# Two helices against a PilT-domain protein: a minibinder, change by change

The target is a PilT protein domain protein from Oceanithermus, and the binder is a 63-residue minibinder. The structures here are computed models, and every effect on binding is a prediction, not a laboratory measurement.

Target sequence: MNSGYLLDTHALLFAAARPNRLSPKAHAAILSGSRVYTSSASAWEIATKHRIGKLPEAGGLLLNYRELMNEMGLLDLPIYTEHALLAGSMVGDHRDPFDRILAAQARLENLTVISADPAFDALGVRRLW

Starting design: EEVNLDNPEDLARFLRMFRVWIRSVGFREGETEEDAINRFHRILLQILRFAEGDDGDDGRRRR

Predicted starting complex, target first:
């Protein structure tokens, strides 16, 4: 049974800023009443990029991040130990730790990843875009 | 740039986000609510633009 969807960071930002520009399948999934999760990994990625100057406008988003995600209708998905252990242990050439954490969470929580990035296909997860 | 969220559910979600955001950052002097809504949308679009560009280091496949 599919337990729902997990947004990657870029899909999260699309959903916030330009939901009408998501693919029709991704947009329909977000609007469907299905459970749609956002990972602590995306929060970490956004905060990191803001600190290093790659997302300079994100400061206001970070101030009340969890409440903003709740108002988008997104469920919070914390990183648990089993997610981290699988992410670190997965075989394959993909080296991006954020993608490995998202893929591990999707596998263990039986979620489909919403992402335009085909790199997820090699991480053994279902991907919707 | 004008807010253009044609889908009513998308617009409702956006406005709920705005109300959280504006509590955090506050209105500028003399700013109407409509002006602040447009400012929020512009900021979200800028964040998305940075994430899509060469600064998008979010785990996208590279060759």
């Amino acid at each position: 049974m599919n337990s729902g969807y997990l947004l990657d960071t870029h899909a999260l930002l699309f959903a916030a800023a330009r939901p009408n520009r998501l693919s029709p399948k991704a947009h329909a999934a977000i609007l469907s009443g299905s459970r749609v999760y956002t990972s602590s990994a995306s929060a970490w990625e956004i905060a990191t990029k803001h600190r290093i100057g790659k997302l300079p406008e994100a400061g206001g988003l970070l101030l009340n991040y969890r409440e903003l995600m709740n108002e988008m209708g997104l469920l919070d998905l914390p990183i648990y130990t089993e997610h981290a252990l699988l992410a670190g242990s997965m075989v394959g050439d993909h080296r991006d730790p954020f993608d490995r954490i998202l893929a591990a969470q999707a596998r263990l929580e039986n979620l489909t990843v919403i992402s335009a990035d085909p790199a997820f296909d090699a991480l053994g997860v279902r991907r919707l875009w | 740039e004008e807010v253009n969220l044609d889908n009513p559910e998308d617009l409702a979600r956006f406005l709920r986000m705005f109300r959280v955001w504006i509590r955090s950052v506050g209105f500028r002097e003399g700013e109407t609510e409509e002006d602040a809504i447009n400012r929020f949308h512009r900021i979200l679009l800028q964040i998305l633009r940075f994430a899509e560009g060469d600064d998008g280091d979010d785990g996208r496949r590279r060759r």

The starting design sits on a mostly helical face of the target and holds it mainly with two helices of its own. From helix 1, binder M17 and V20 offer greasy side chains to target A16, M72, N64, E67 and L68. Around them, binder R16 forms a salt bridge with target E71, R23 pairs with E67, and D10 hydrogen-bonds to H27. On helix 2, binder L44, L45, I47 and L48 lie along a largely hydrophobic strip that includes target L13, F14 and A17. Nearby, the side chain of binder H41 hydrogen-bonds to the backbone of target A17. Binder L5, in the loop before helix 1, rests on target P19.

Each mutant below is built on the current lead, the best design so far, and compared with it.

## Q46E/I47V

What happens if helix 2 swaps a neutral glutamine for a charged glutamate at 46, and trims isoleucine to valine at 47? This mutant is predicted to stabilize the complex, and it becomes the current lead. Q46 rested on target E57, whereas E46 places a negative charge near that acidic residue, which should not help by itself. I47 touched target L13, E57 and A58; V47 keeps L13 and meets L55 instead, a fully hydrophobic pairing. Elsewhere, binder R28 gains a salt bridge with E57. The likeliest reason for the gain is this better-matched set of contacts, but the two changes came together and can't be credited separately.

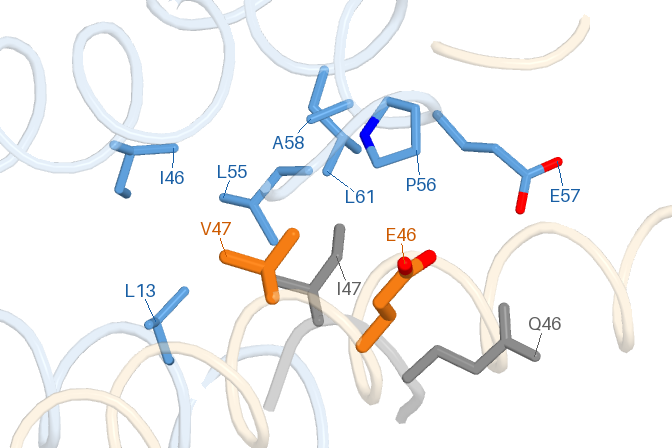
Close-up of I47V and Q46E, with the old side chains in gray, the new ones in orange and target residues including L13, L55 and E57 in blue. These views use one predicted model apiece and draw its polar contacts as dashes; the description keeps to bonds found in a majority of the models.

## R13N/D58Q

Can helix 1 do with a short asparagine in place of arginine at 13, with D58Q made in helix 3? The mutant is predicted to destabilize the complex, so the current lead stays. Binder R13 lies along target M72 and its side chain hydrogen-bonds to that residue's backbone. N13 loses both and only grazes L31 and E71, probably because its side chain is too short. Position 58 has no steady target contact before or after. W21 also loses its contact with target G60, and R28 its salt bridge with E57.

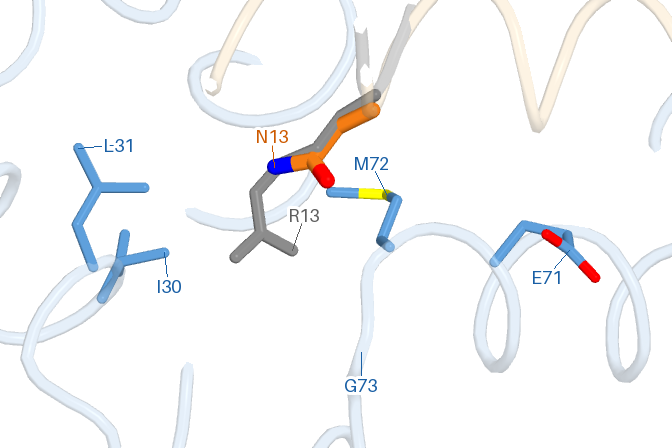
Close-up of R13N beside target L31, E71 and M72.

## E9D/D55N

Does it matter if E9, on helix 1, becomes the shorter aspartate while D55, in a loop, loses its charge as asparagine? The mutant is predicted to leave the stability of the complex about the same, and the current lead is kept. Residue 9 makes only slight contact with target L31 in either form, and residue 55 has no steady contact at all. With so little at stake on the target side, a flat result is unsurprising.

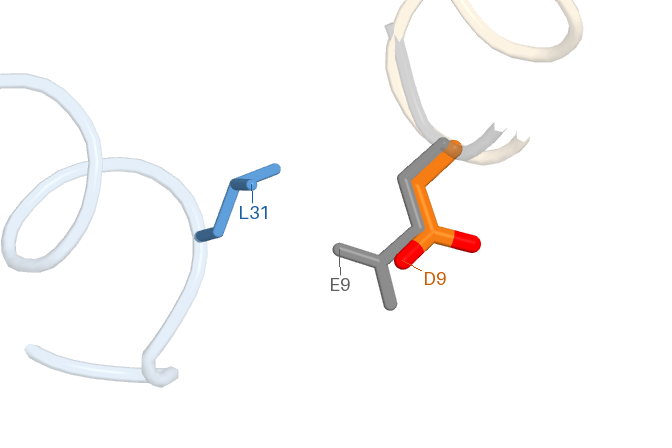
Close-up of E9D near target L31.

## F14Y

What does one added hydroxyl do at binder position 14, on helix 1? F14Y is predicted to destabilize the complex, and the current lead stands. The residue itself says little, since both phenylalanine and tyrosine make only light contact with target A16. The visible difference is on helix 2, where H41 loses its hydrogen bond to the backbone of target A17. That loss may account for the result, though the contacts don't show how the hydroxyl would cause it.

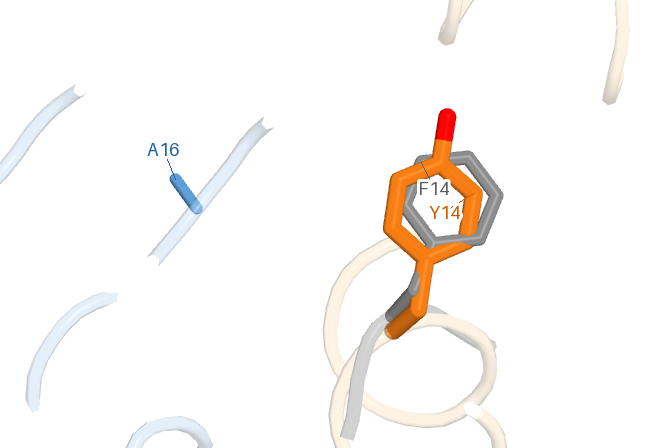
Close-up of F14Y near target A16.

## I43T/L45P

Will helix 2 accept a small polar threonine at 43 and a proline at 45? The mutant is predicted to destabilize the complex strongly, and the current lead is unchanged. In the lead, I43 sits against target E57 and L61, and L45 against R18. The model can't place the mutant reliably, so there are no new contacts to read. Proline tends to break helices, which is a plausible cause, but the loss of the greasy I43 may contribute too.

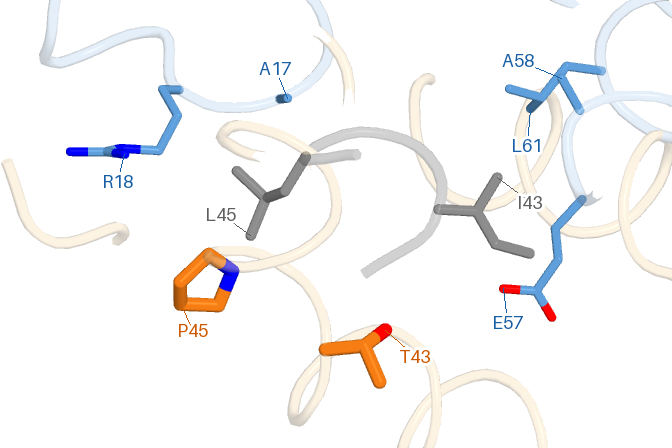
Close-up of I43T and L45P, laid onto the earlier design's pose, with target R18, E57 and L61.

## R16Q/L48H

How much depends on the charge at 16 and the greasy side chain at 48, if they become glutamine and histidine? A great deal, it seems: the mutant is predicted to destabilize the complex by a wide margin, and the current lead remains. R16 pairs its positive charge with target E71 and also hydrogen-bonds to that residue's backbone. L48 nestles among target L13, F14 and R18. Glutamine can't form a salt bridge, and histidine is more polar than leucine, so either change could hurt. No trustworthy pose exists to separate them.

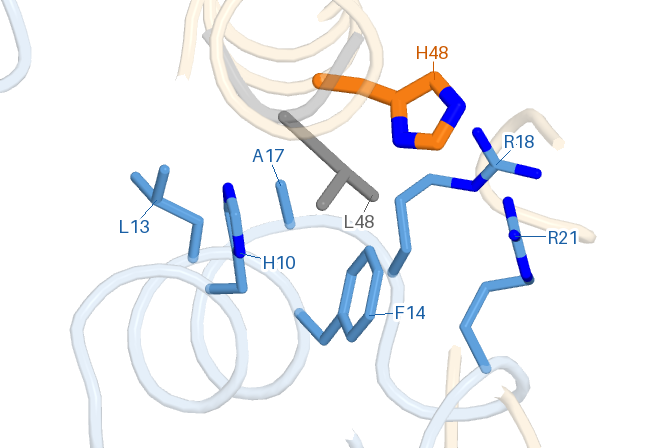
Close-up of L48H with target L13, F14 and R18.

## L44Y

Is there room for a larger, aromatic side chain at 44, in the middle of helix 2? L44Y alone is predicted to destabilize the complex severely, and the current lead holds its place. L44 lies against target A16, A17 and L61, a surface of small and greasy residues. Tyrosine is bulkier and carries a polar hydroxyl, so it probably fits poorly there. The model offers no dependable position for it, which leaves that as an inference.

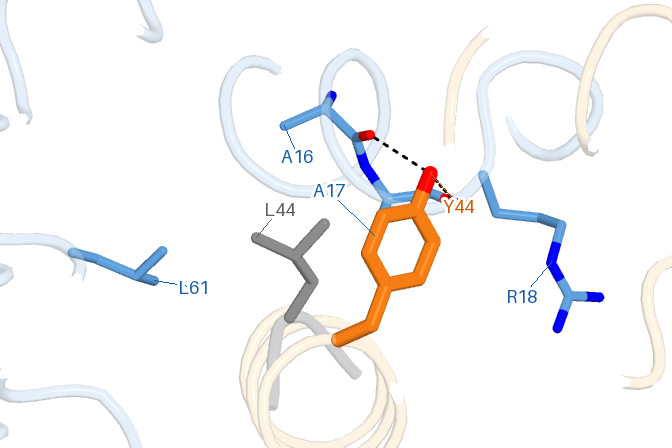
Close-up of L44Y with target A16, A17 and L61.

## W21I/R28K

Can helix 1 trade its tryptophan at 21 for isoleucine, while the loop residue R28 becomes lysine? This mutant is predicted to destabilize the complex, so the current lead carries on. I21 gives up target G60 but finds L61 and L68, a reasonable hydrophobic exchange. K28 keeps the positive charge yet only brushes E57, and the salt bridge is gone. That lost pairing may be part of the cost, but the smaller side chain at 21 can't be ruled out.

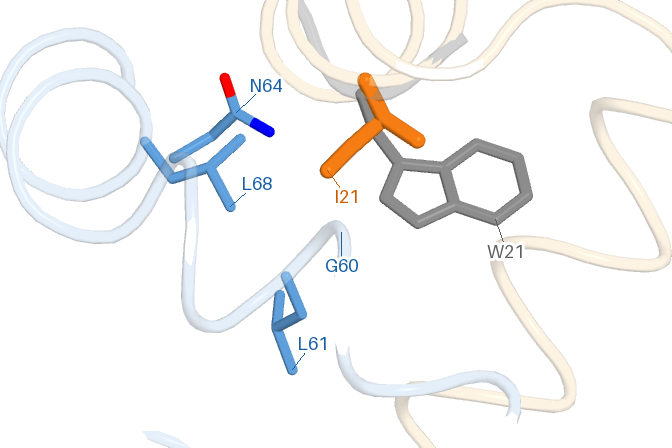
Close-up of W21I with target G60, L61 and L68.

## S24N/F40I

What if S24 on helix 1 grows to asparagine and F40 on helix 2 shrinks to isoleucine? The pair is predicted to destabilize the complex, and the current lead is retained. N24 keeps the hydrogen bond to target N64 and adds contact with L63, so it looks harmless. I40 loses the contact F40 made with target L61, and binder I43 and L44 let go of L61 as well. The smaller side chain at 40 is the likelier culprit, though the test doesn't isolate it.

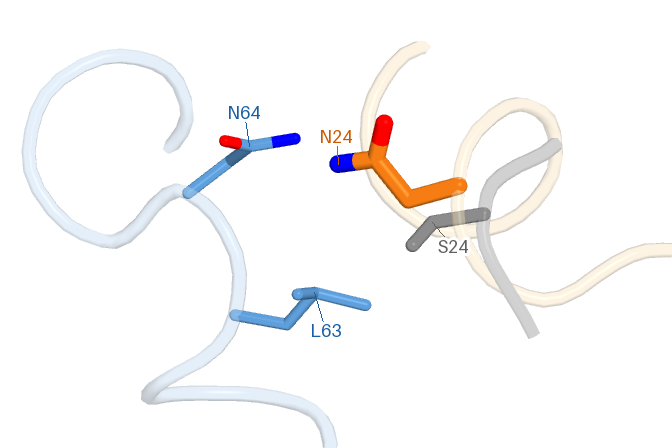
Close-up of S24N with target L63 and N64.

## E9K/D54R

What follows from reversing two charges, E9K on helix 1 and D54R at the end of helix 2? The complex is predicted to be about as stable as before, and the current lead doesn't change. K9 settles on target L31, while R54, like D54, makes only faint contact with K49. Binder R13 gains a hydrogen bond to the backbone of A15, and V20 loses E71. Small gains and losses may simply cancel.

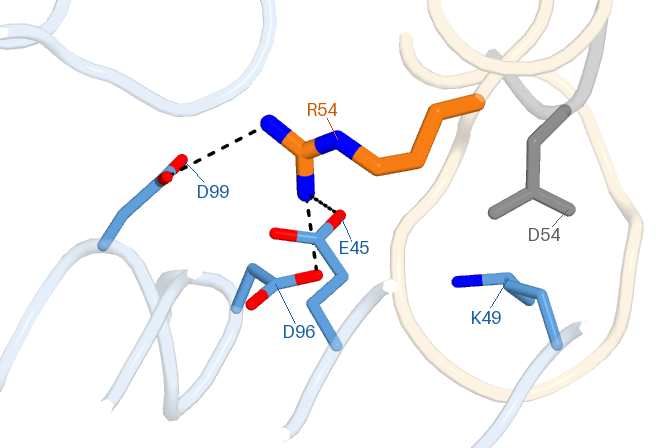
Close-up of D54R near target K49.

## A51F

Could a large aromatic ring be of use at 51, where helix 2 has only a small alanine? A51F is predicted to stabilize the complex, and it becomes the current lead. A51 hardly reaches target H10 and L13. F51 covers T9, H10, L13, E45, I46 and K49, and its backbone hydrogen-bonds to H10. Since this change was made alone, the gain belongs to it, most likely through the much larger buried hydrophobic surface.

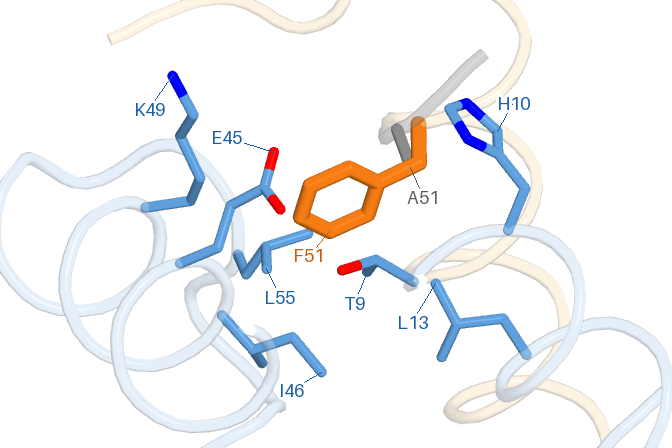
Close-up of A51F with target T9, H10, L13, E45, I46 and K49.

## D10Q/F51M

Would a flexible methionine serve as well as phenylalanine at 51, with D10 on helix 1 turned into neutral glutamine? The mutant is predicted to destabilize the complex, leaving the current lead in place. Q10 keeps both the contact with target P19 and the hydrogen bond to H27. M51 keeps its backbone hydrogen bond to H10, but its side chain now meets only L13 and E45. Reduced coverage at 51 is the probable reason, although R16 and R28 also lose polar contacts and the changes weren't tested apart.

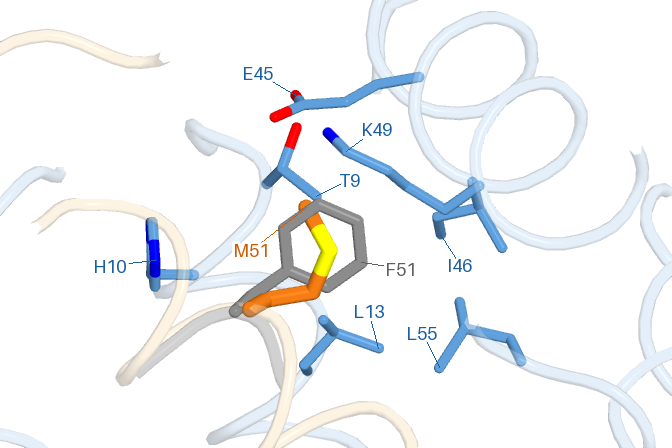
Close-up of F51M with target T9, H10, L13, E45, I46 and K49.

## L5I/F50V

What do two hydrophobic swaps do, L5I in the first loop and F50V on helix 2? The mutant is predicted to stabilize the complex and is the new current lead. I5 stays on target P19 just as L5 did. V50 keeps K49 and L55 but drops K54. Counting contacts doesn't explain the gain, since several are lost and none appears. One loss may be welcome: E46 no longer sits close to the like-charged E57. The credit remains shared.

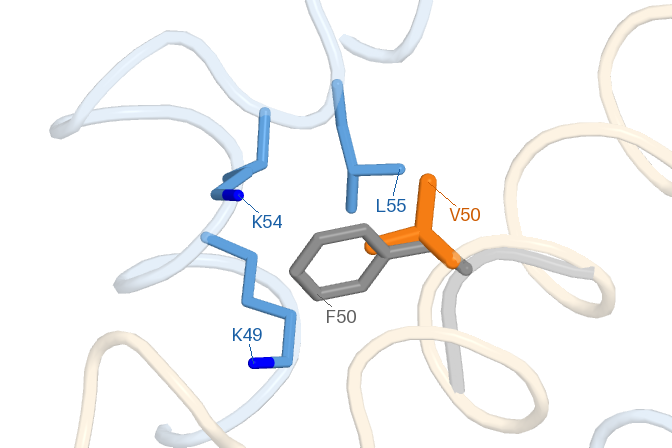
Close-up of F50V with target K49, K54 and L55.

## R42N

Is the salt bridge between binder R42, on helix 2, and target E57 worth much? R42N is predicted to make little difference to the stability of the complex, and the current lead stays. N42 has no steady contact with the target, so the bridge is lost outright. It probably contributes little here, as can happen when a charge pair must shed water to form.

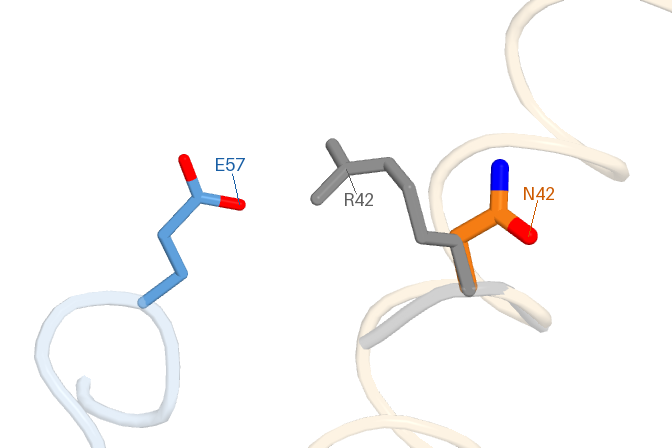
Close-up of R42N near target E57.

## L48P

What if the leucine at 48 gives way to proline? L48P is predicted to destabilize the complex drastically, and the current lead is untouched. L48 fills a spot between target L13, F14 and R18. Proline is a poor fit within a helix and would likely disturb this one. The mutant has no reliable modelled pose, so its contacts can't be compared.

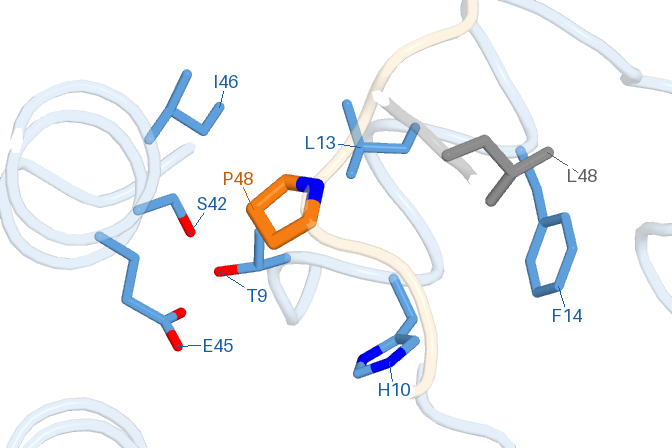
Close-up of L48P, laid onto the earlier design's pose, with target L13 and F14.

## F40L/D57N

Can leucine stand in for phenylalanine at 40, with D57N made in helix 3? The mutant is predicted to destabilize the complex greatly, so the current lead persists. L40 loses the contact with target L61. Residue 57 touches nothing on the target in either form. W21 picks up L61 and L68, but R28 loses its salt bridge with E57 and R16 its packing on E71. The missing aromatic ring at 40 is the likelier cause.

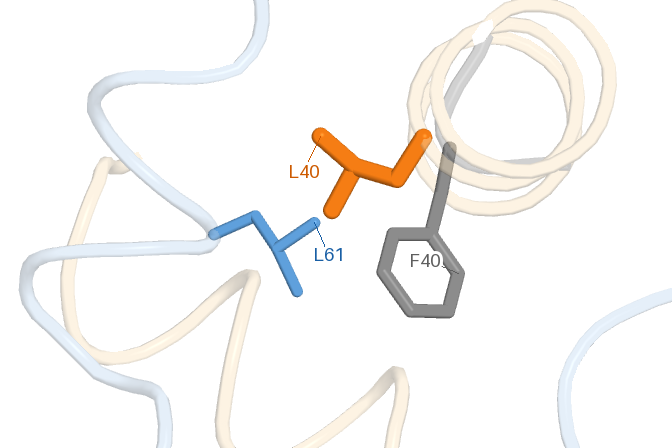
Close-up of F40L near target L61.

## R13I/R62L

Can position 13 take a greasy isoleucine, with R62 on helix 3 becoming leucine? The mutant is predicted to hold the complex at about the same stability, and the current lead is not replaced. I13 still rests on target M72, as R13 does, which may be why little changes. L62 gives up only a faint touch on D96. R16 loses its hydrogen bond to the backbone of E71, while L44 gains A16.

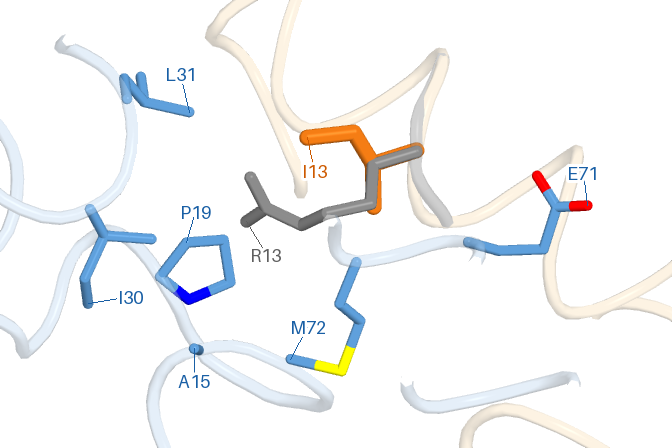
Close-up of R13I with target M72, L31 and E71.

## The best design, and what this target wants

The best design overall is the L5I/F50V mutant, which also carries Q46E, I47V and A51F. It is predicted to form a far more stable complex than the starting design.

Final design: EEVNIDNPEDLARFLRMFRVWIRSVGFREGETEEDAINRFHRILLEVLRVFEGDDGDDGRRRR

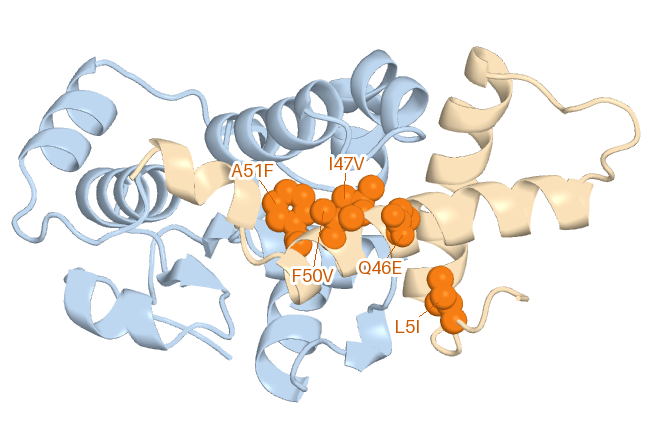
The whole final complex, with the target in pale blue, the binder in pale orange and the side chains that differ from the start as orange spheres.

The predictions favor a greasy helix 2 that is left intact. Position 44 wants leucine rather than the bulkier tyrosine, against target A17 and L61. Position 48 wants leucine among L13, F14 and R18; proline fails there alone, and histidine fails alongside R16Q. Position 51 rewards a large aromatic side chain over T9, L13, I46 and their neighbors, with alanine weaker and methionine apparently so. Phenylalanine at 40 looks valuable against L61, since both smaller replacements did poorly, though each had a partner change. Valine serves well at 47 and 50, but its share of the credit is unsettled.

On helix 1, the predictions favor keeping R16 opposite target E71, with the caution that its only test was a joint one. Position 13 seems to need contact with M72 more than it needs charge, because isoleucine holds where asparagine does not.

Not every charge pair pays: R42 can lose its bridge to E57 at little predicted cost. Position 9 tolerates change too. What the predictions advise against is proline within helix 2, polar or oversized side chains on its greasy face, and trimming the aromatic residues that cover the target.